# Substitutions in an antibody Fv against a molybdopterin synthase subunit

The target is the molybdopterin synthase sulfur carrier subunit from Puniceicoccus.

Target sequence: MNTVTILYFGLLKEEAGVTEETISTELTTVSALYHNRATEHEISFPENSLKFARNEVFCDQHERINHGDTVAFMPPMAGG

Starting Fv, numbered sequentially along each chain: VH: EVQLVQSGPELKKPGASVKVSCKASGYTFTLGVMNWVRQAPGQGLEWMGWIISFTGEPTYADDFKGRFVFSLDTSVSTAYLQISSLKAEDTAVYYCERKKNTRNWGQGTLVTVSS VL: DIQVTQSPSSLSASVGDRVTITCITSTDKDVIINWYQQKPGKVPKLLISGSSKLEPGVPSRFSGSGSGTDFTLTISSLQPEDVATYYCLQTSTPPKTFGQGTKVEIK

This is the structural model for those sequences.
């Protein structure tokens, strides 16, 4: 089990209903973490439309997550 | 204020089809998902599945794979449930429901299937 | 799929009694339970989200607790307006799963 802090930006804050949350999880990738959070919060944005950061450094969805990490989910740019 | 307004009650014969509508207002329709929930008379609640508003991609619970189809029309902010080849056991109230700050429910649509 | 078993199926209690309704899940991994109240002829109303968060406008006599596989809705002092059927919902993993419901009546 790892403790991970998740930050939601833009419209993801609206959909999740929170700006930040901390969870304990056995998930090991940003992709798996996003799918888990999107399911619980019923978030509409597909993974491939987002940008991610781990510990304030941009990363892709395959980035591995570790205990104490902060992971940011950032919505798509303007233009639908 | 979020509102989900469903179409009126339906009386159908076995073998017919029905399309229940759920018109949304008070939020950006393409955000989140729309859930569908069934309740047969005198029975409990059953989660039928959901449809992702942004992509239109549905997910169905096992008992609802086949004759049940979720769809959207974003130009009128409306979700649809279509049931084909109606059976007597499809008689139920059908709810649309979505999360926006809290859980918001449509008023329910009674579909009665009777010969 | 996550199975959810709700008990009891019905109960009868006096005004002021403490009432407890239980849901047991088939897994202890990342389970989140919501609790709903449904009065006859009405739409369901969310009482508790995230297993323990009291929803705005819900009386404080309602509480949710639990972890692992065991989740509980408690009404600390039953009131006449609490006559309803109560449902738990596993909402962390599709397909979402409702409990069978508990009908609460006043003696």
């Amino acid at each position: 089990m790892n403790t991970v802090t998740i930050l939601y930006f833009g419209l993801l804050k609206e959909e999740a209903g929170v700006t930040e949350e901390t969870i304990s999880t056995e998930l090991t990738t940003v992709s798996a973490l996003y799918h888990n959070r999107a399911t619980e919060h019923e978030i509409s944005f597909p993974e491939n439309s987002l940008k991610f950061a781990r510990n304030e450094v941009f990363c892709d969805q395959h980035e591995r997550i570790n205990h104490g990490d902060t992971v940011a989910f950032m919505p798509p740019m303007a233009g639908g | 204020e979020v509102q989900l307004v469903q179409s009126g009650p339906e009386l159908k014969k076995p073998g017919a089809s029905v399309k229940v509508s759920c018109k949304a207002s008070g939020y950006t329709f393409t955000l989140g998902v729309m859930n569908w929930v069934r309740q047969a008379p005198g029975q409990g609640l059953e989660w039928m599945g959901w449809i992702i508003s942004f992509t239109g991609e549905p997910t169905y619970a096992d008992d609802f794979k086949g004759r049940f189809v979720f769809s959207l029309d974003t130009s009128v902010s409306t979700a649809y449930l279509q049931i084909s080849s109606l059976k007597a056991e499809d008689t139920a109230v059908y709810y649309c429901e979505r999360k926006k700050n809290t859980r918001n429910w449509g008023q329910g649509t009674l579909v009665t299937v009777s010969s | 799929d996550i199975q959810v078993t709700q008990s009891p199926s019905s109960l009868s209690a006096s005004v002021g009694d403490r009432v407890t309704i239980t849901c047991i899940t088939s897994t202890d991994k990342d389970v989140i339970i919501n609790w709903y109240q449904q009065k006859p002829g009405k739409v369901p109303k969310l009482l508790i989200s995230g297993s323990s968060k009291l929803e705005p406008g819900v009386p404080s006599r309602f509480s949710g607790s639990g972890s692992g596989t065991d989740f509980t809705l408690t009404i600390s002092s039953l009131q006449p307006e609490d006559v309803a059927t109560y449902y738990c919902l596993q909402t962390s993993t599709p397909p979402k799963t409702f409990g069978q419901g508990t009908k609460v009546e006043i003696k």

All structures and binding changes here are computed predictions, not measurements.

## Design 1

Problem: Is the predicted effect of heavy I52Y, in CDR-H2, on affinity positive, negative or null?

Solution: Negative. In the starting design, our first reference, heavy I52 rests against target S44, a loop residue. With tyrosine, the Fv cannot be placed reliably, so the new contacts are unknown. The ring may be too bulky for this spot. The reference stays.

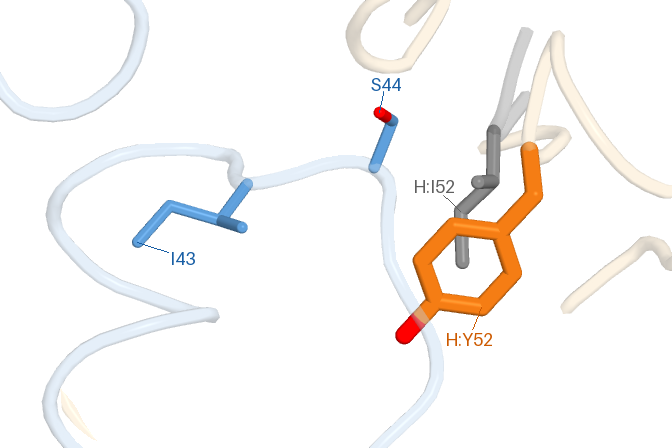
Heavy I52Y near target I43 and S44, with the old side chain gray, the new one orange and target residues blue. Throughout, dashed lines are the polar contacts of just the one model drawn; only those that persist from model to model count as bonds in the text.

## Design 2

Problem: Could you say whether heavy L31S with heavy G32L, both in CDR-H1, is predicted to favour binding?

Solution: No, the pair is predicted to be unfavourable. In the reference, heavy L31 lies against helical target E15, and the heavy G32 backbone hydrogen-bonds to that glutamate. The variant has no dependable binding position. Serine offers less packing surface, and leucine may crowd a backbone that needs to come close, but the effects cannot be separated. Both are dropped.

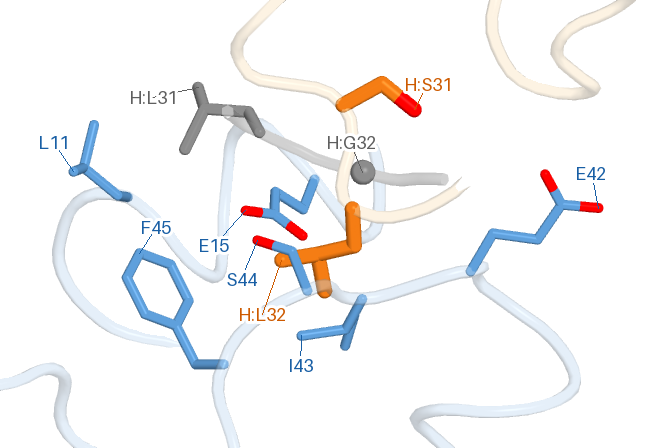
Heavy G32L and L31S, laid onto the earlier design's pose, with target L11, E15 and E42 through F45.

## Design 3

Problem: Evaluate the predicted effect on affinity of heavy I52L with light I32L, in CDR-H2 and CDR-L1.

Solution: There is no discernible predicted effect. Each leucine keeps the isoleucine's partner: target S44 for heavy 52 and target E40 for light 32. Heavy F54 gains contact with target F45, while heavy W50 leaves target E42 and heavy K99 loses its hydrogen bond to the target A16 backbone. Similar size and chemistry probably make these swaps tolerable. The reference is unchanged.

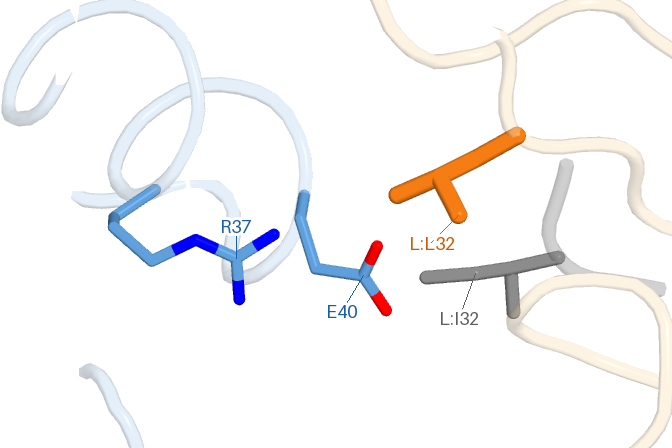
Light I32L with target R37 and E40.

## Design 4

Problem: Weaker or stronger, as modelled: the binder with heavy R103I and light T91D, in the two CDR3 loops?

Solution: Weaker, as modelled. Heavy R103 forms a salt bridge with target E42 in the reference, and light T91 just grazes target E40. The variant's placement is uncertain. Removing a positive partner from one glutamate and putting a negative charge beside another could each hurt. Neither substitution is kept.

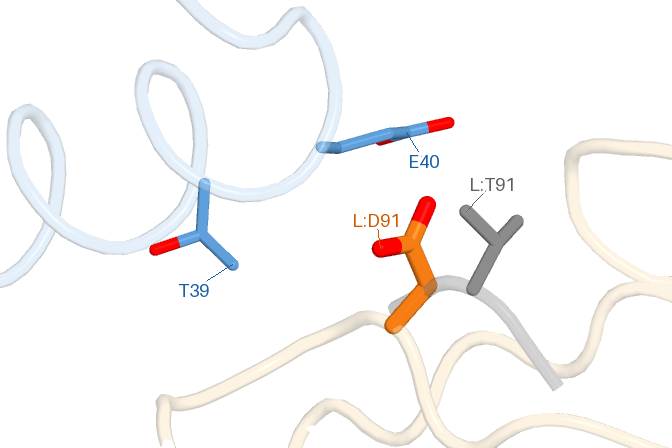
Light T91D with target T39 and E40.

## Design 5

Problem: Is the predicted effect of heavy F54Y with light P94L, in CDR-H2 and CDR-L3, positive, negative or null?

Solution: Positive. Heavy F54 only brushes target S44, whereas tyrosine lies along target loop residues S44, F45 and P46. Light L94 sits against helical target T39, as the proline does, and light K29 gains contact with target E26. Broader packing may explain the gain, though neither substitution can take sole credit. This design becomes the reference.

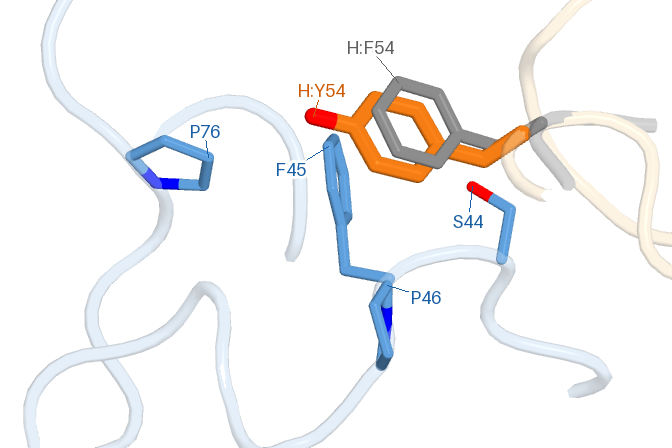
Heavy F54Y with target S44, F45, P46 and P76.

## Design 6

Problem: Could you say whether heavy K100Q with heavy N101K, both in CDR-H3, is expected to favour binding?

Solution: Yes, the pair is predicted to be favourable. Heavy K100, salt-bridged to target E14 at the start, hardly reaches it in the current reference. Glutamine makes no lasting target contact, and neither does heavy 101 before or after. The positive charge moves one position along the loop, but the contacts do not explain the gain. Both substitutions join the reference.

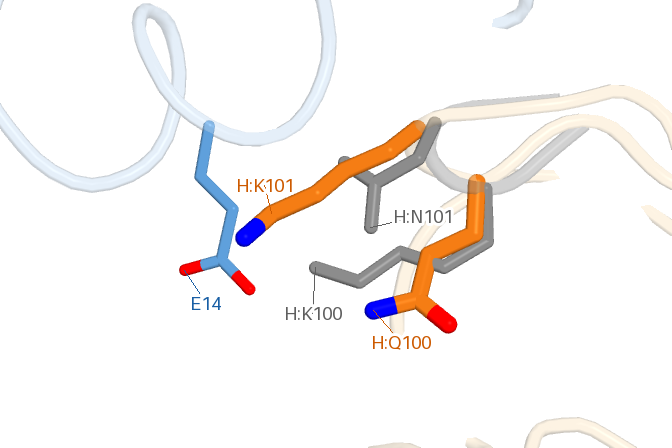
Heavy K100Q and N101K with target E14.

## Design 7

Problem: Evaluate the predicted effect on affinity of heavy R103L with light L94N, in the two CDR3 loops.

Solution: Predicted affinity decreases. Heavy L103 cannot replace arginine's salt bridge to target E42 and has no consistent partner. Light N94 only skims target T39, where leucine fits closely.

Other contacts shift too. Heavy K99 trades its backbone hydrogen bond from target A16 to E40, light K96 bonds to the target T39 backbone, and heavy Y54 and T55 lose target F45 and P46, respectively. Both tested replacements of heavy R103 accompany a decline, suggesting that its charge matters, although each comes with a second substitution. The reference stands.

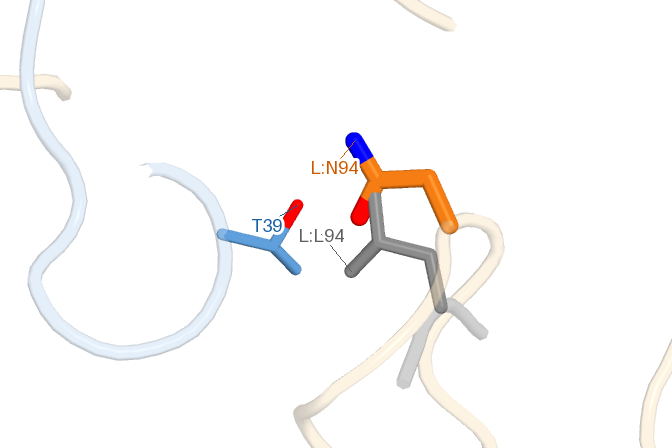
Light L94N with target T39.

## Design 8

Problem: Weaker or stronger, as modelled: the binder with heavy Y54I, in CDR-H2?

Solution: Neither; predicted binding is about the same. Isoleucine keeps contact with target S44 but gives up tyrosine's reach to target F45 and P46. Heavy T55 also loses target P46. These outer contacts therefore seem dispensable, which cautions against crediting design 5 to the tyrosine alone. Heavy Y54 stays in the reference.

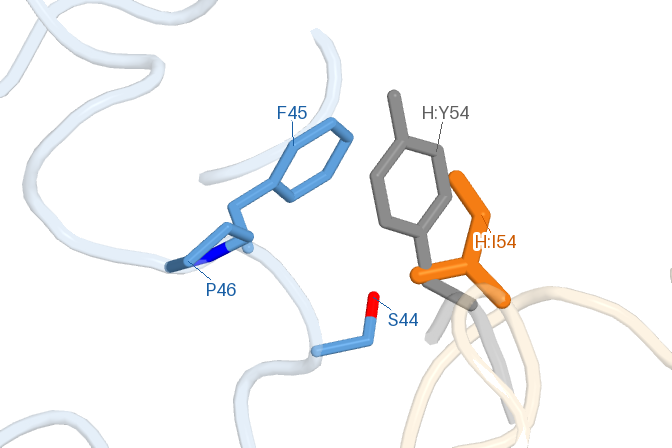
Heavy Y54I with target S44, F45 and P46.

## Design 9

Problem: Is the predicted effect of heavy I52D, in CDR-H2, on affinity positive, negative or null?

Solution: Strongly negative. Isoleucine sits against target S44, but with aspartate no trustworthy arrangement of the complex emerges. Burying a carboxylate without a positive partner is costly, and this face of the target is already acidic, so charge is a plausible cause. The substitution is discarded.

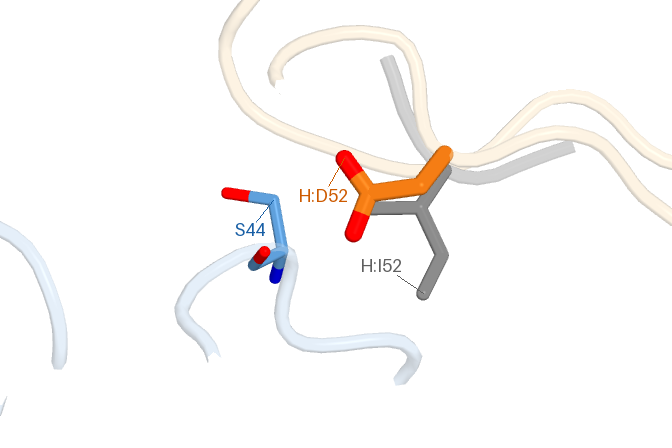
Heavy I52D, laid onto the earlier design's pose, with target S44.

## Design 10

Problem: Could you say whether light K96R, in CDR-L3, is predicted to be a favourable change for binding?

Solution: Yes, it is favourable in the prediction. Lysine makes a salt bridge with target E42. Arginine preserves it, packs against that residue and hydrogen-bonds to the backbone of target T39 and E40. Its broad guanidinium group can serve several acceptors at once, which probably suits this junction of helix and loop.

Heavy L31 also gains contact with target L11, heavy K99 bonds to the target H41 backbone, and light T91 bonds to target E40. Light K29 loses target E26, and light D30 loses a hydrogen bond to target T25. This is the new reference.

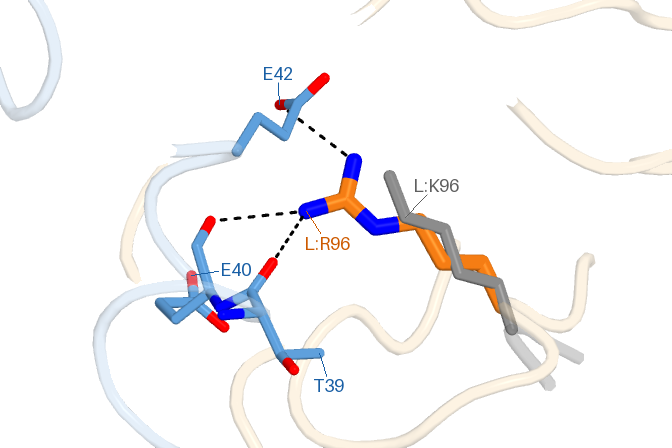
Light K96R with target T39, E40 and E42.

## Design 11

Problem: Evaluate the predicted effect on affinity of heavy G32S with heavy N35S, both in CDR-H1.

Solution: Predicted affinity decreases sharply. In the reference, the heavy G32 backbone hydrogen-bonds to target E15, and heavy N35 to target E42. The variant cannot be positioned with any certainty. Serine may be too short at heavy 35, while any side chain at heavy 32 may obstruct the close approach. The latter fits design 2, but neither design isolates the glycine. Both substitutions are dropped.

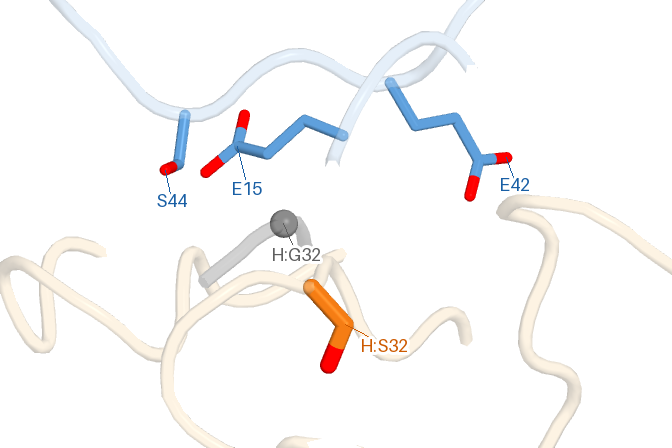
Heavy G32S with target E15, E42 and S44.

## Design 12

Problem: Weaker or stronger, as modelled: the binder with heavy N35I and heavy T55R, in CDR-H1 and CDR-H2?

Solution: Neither, by the prediction. Heavy I35 gives up asparagine's hydrogen bond and scarcely meets target E42. Heavy R55 rests on target P46 as threonine does, while heavy Y54 loses target F45. Unless arginine compensates, the heavy N35 bond appears expendable, pointing tentatively to the glycine substitution in design 11. The reference does not change.

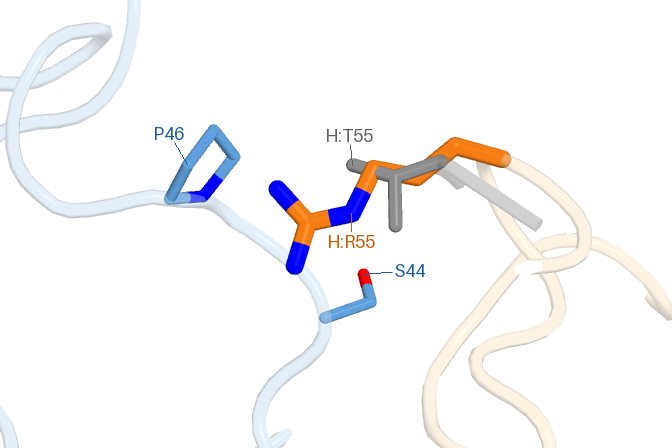
Heavy T55R with target S44 and P46.

## Design 13

Problem: Is the predicted effect of heavy K99R, in CDR-H3, on affinity positive, negative or null?

Solution: Negative, by a large margin. Lysine hydrogen-bonds to the backbone of target A16 and H41, both helical residues. Arginine keeps H41 but bonds to target E15 in place of A16. That small shift hardly explains so large a drop. Since the charge is unchanged, the site may favour lysine's compact tip over a wider group. Heavy K99 is retained.

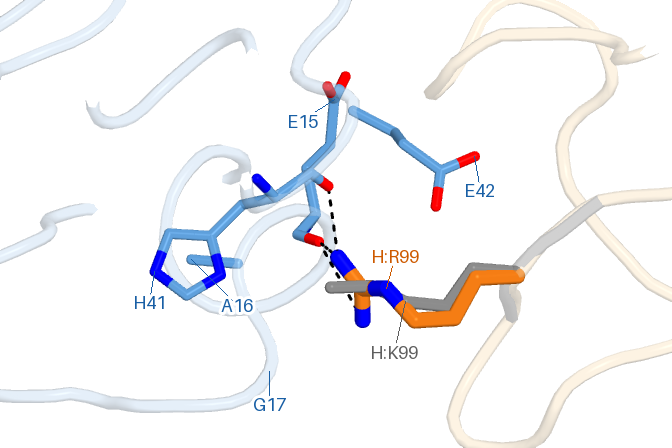
Heavy K99R with target E15, A16, G17, H41 and E42.

## Design 14

Problem: Could you say whether heavy I52N, in CDR-H2, is expected to favour binding?

Solution: Yes, it is predicted to be favourable. Asparagine keeps isoleucine's packing against target S44 and adds a hydrogen bond to its backbone. The heavy G32 backbone also bonds to target S44, and heavy L31 reaches target F45.

A modestly sized, neutral hydrogen-bonding group seems to suit this loop. Aspartate has nearly the same shape but is charged and lacks the amide donor; leucine fits without bonding, and tyrosine is probably too large. Heavy N52 enters the reference.

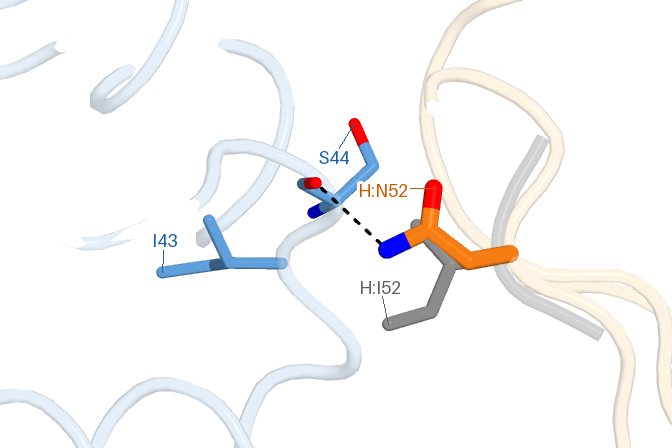
Heavy I52N with target I43 and S44.

## Design 15

Problem: Evaluate the predicted effect on affinity of heavy T30Y, in CDR-H1.

Solution: No discernible effect is predicted. Threonine and tyrosine each make only glancing contact with target S44. The position appears to sit at the rim, where a larger side chain fits without adding useful packing. The reference keeps threonine.

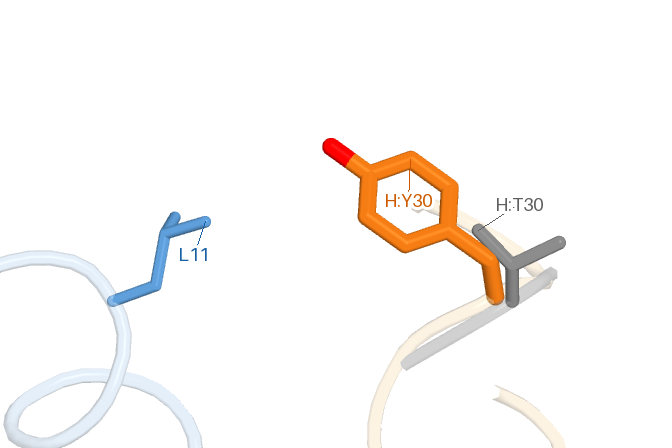
Heavy T30Y with target L11.

## Design 16

Problem: Weaker or stronger, as modelled: the binder with heavy K99F and light D30Y, in CDR-H3 and CDR-L1?

Solution: Much weaker, as modelled. Heavy F99 loses lysine's bonds to the target A16 and H41 backbones, instead lying against target E42 and bonding to it through its own backbone. Light D30 has no regular partner, and tyrosine there only brushes target M1, I23 and S24.

Target E42 loses its salt bridge with heavy R103 and its packing with heavy W50, and comes near the like-charged heavy E97. Light S92 loses its backbone bond to target E40. Heavy Q100 gains packing and a backbone bond with target E15, apparently too little to compensate. Given design 13, replacing the lysine is the likelier cause, though it is not isolated here. Neither substitution is kept.

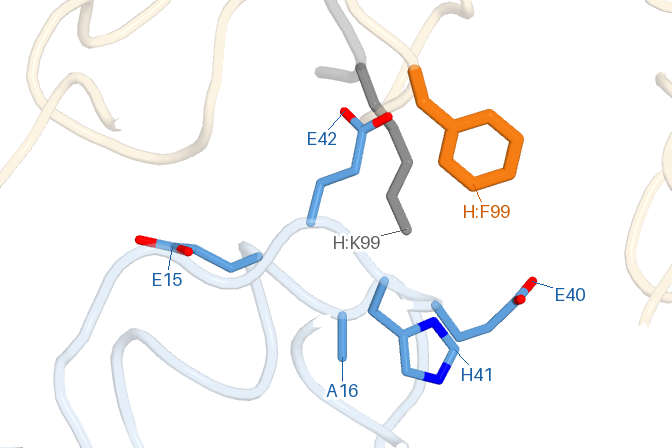
Heavy K99F with target E15, A16, E40, H41 and E42.

## Design 17

Problem: Is the predicted effect of heavy T30A, in CDR-H1, on affinity positive, negative or null?

Solution: Essentially null. Alanine loses threonine's faint contact with target S44 and finds no other. With both a larger and a smaller residue tolerated, this side chain seems to contribute little. The reference stays.

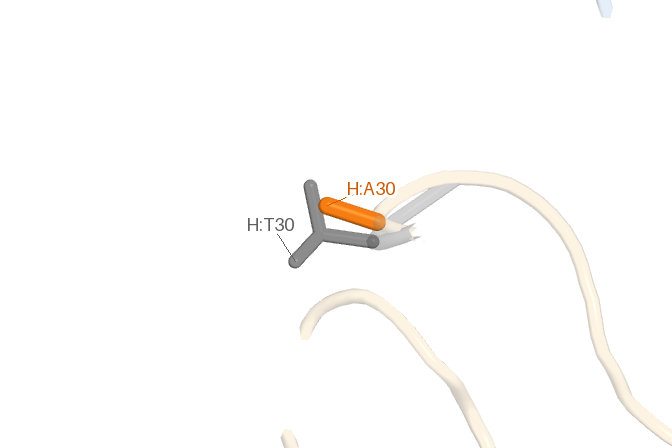
Heavy T30A, with no target residue close enough to be drawn.

## What this target wants from a binder

The best overall is design 14, carrying heavy I52N, F54Y, K100Q and N101K with light P94L and K96R. Its interface is confidently modelled, and it is predicted to bind far better than the start.

Final sequence: VH: EVQLVQSGPELKKPGASVKVSCKASGYTFTLGVMNWVRQAPGQGLEWMGWINSYTGEPTYADDFKGRFVFSLDTSVSTAYLQISSLKAEDTAVYYCERKQKTRNWGQGTLVTVSS VL: DIQVTQSPSSLSASVGDRVTITCITSTDKDVIINWYQQKPGKVPKLLISGSSKLEPGVPSRFSGSGSGTDFTLTISSLQPEDVATYYCLQTSTLPRTFGQGTKVEIK

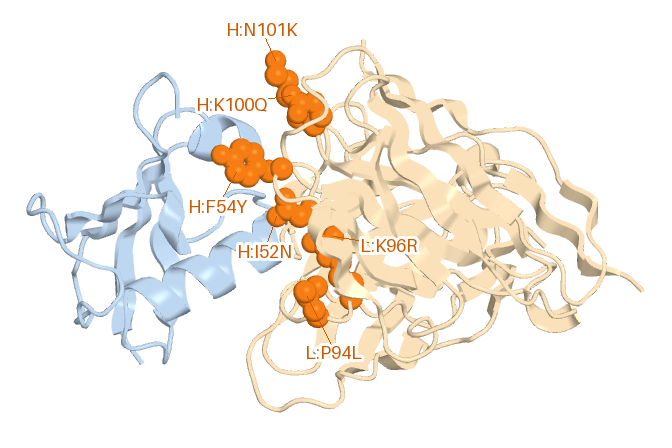
The whole final complex, with the target pale blue, the binder pale orange and side chains that differ from the start as orange spheres.

The predictions favour positive charge around target E42, supplied by heavy R103 and light R96, with heavy V33 and W50 packing alongside. They also favour side chains matched to the target's backbone: arginine at light 96 for E40, lysine at heavy 99 for A16 and H41, and asparagine at heavy 52 for S44. Glycine appears best kept at heavy 32, whose backbone bonds to target E15 and S44.

Around this core, heavy L31 covers target L11, E15 and F45, light L94 meets target T39, and light I32, T91 and S92 engage target E40. Heavy 30 and 54 tolerate the alternatives tested in the reference, as do heavy 35 and 55 when changed together to isoleucine and arginine.

The predictions disfavour aspartate or tyrosine at heavy 52, and even a charge-preserving arginine at heavy 99. On evidence from paired substitutions only, they also argue against a side chain at heavy 32, a hydrophobic residue at heavy 99 or 103, and an acid at light 91.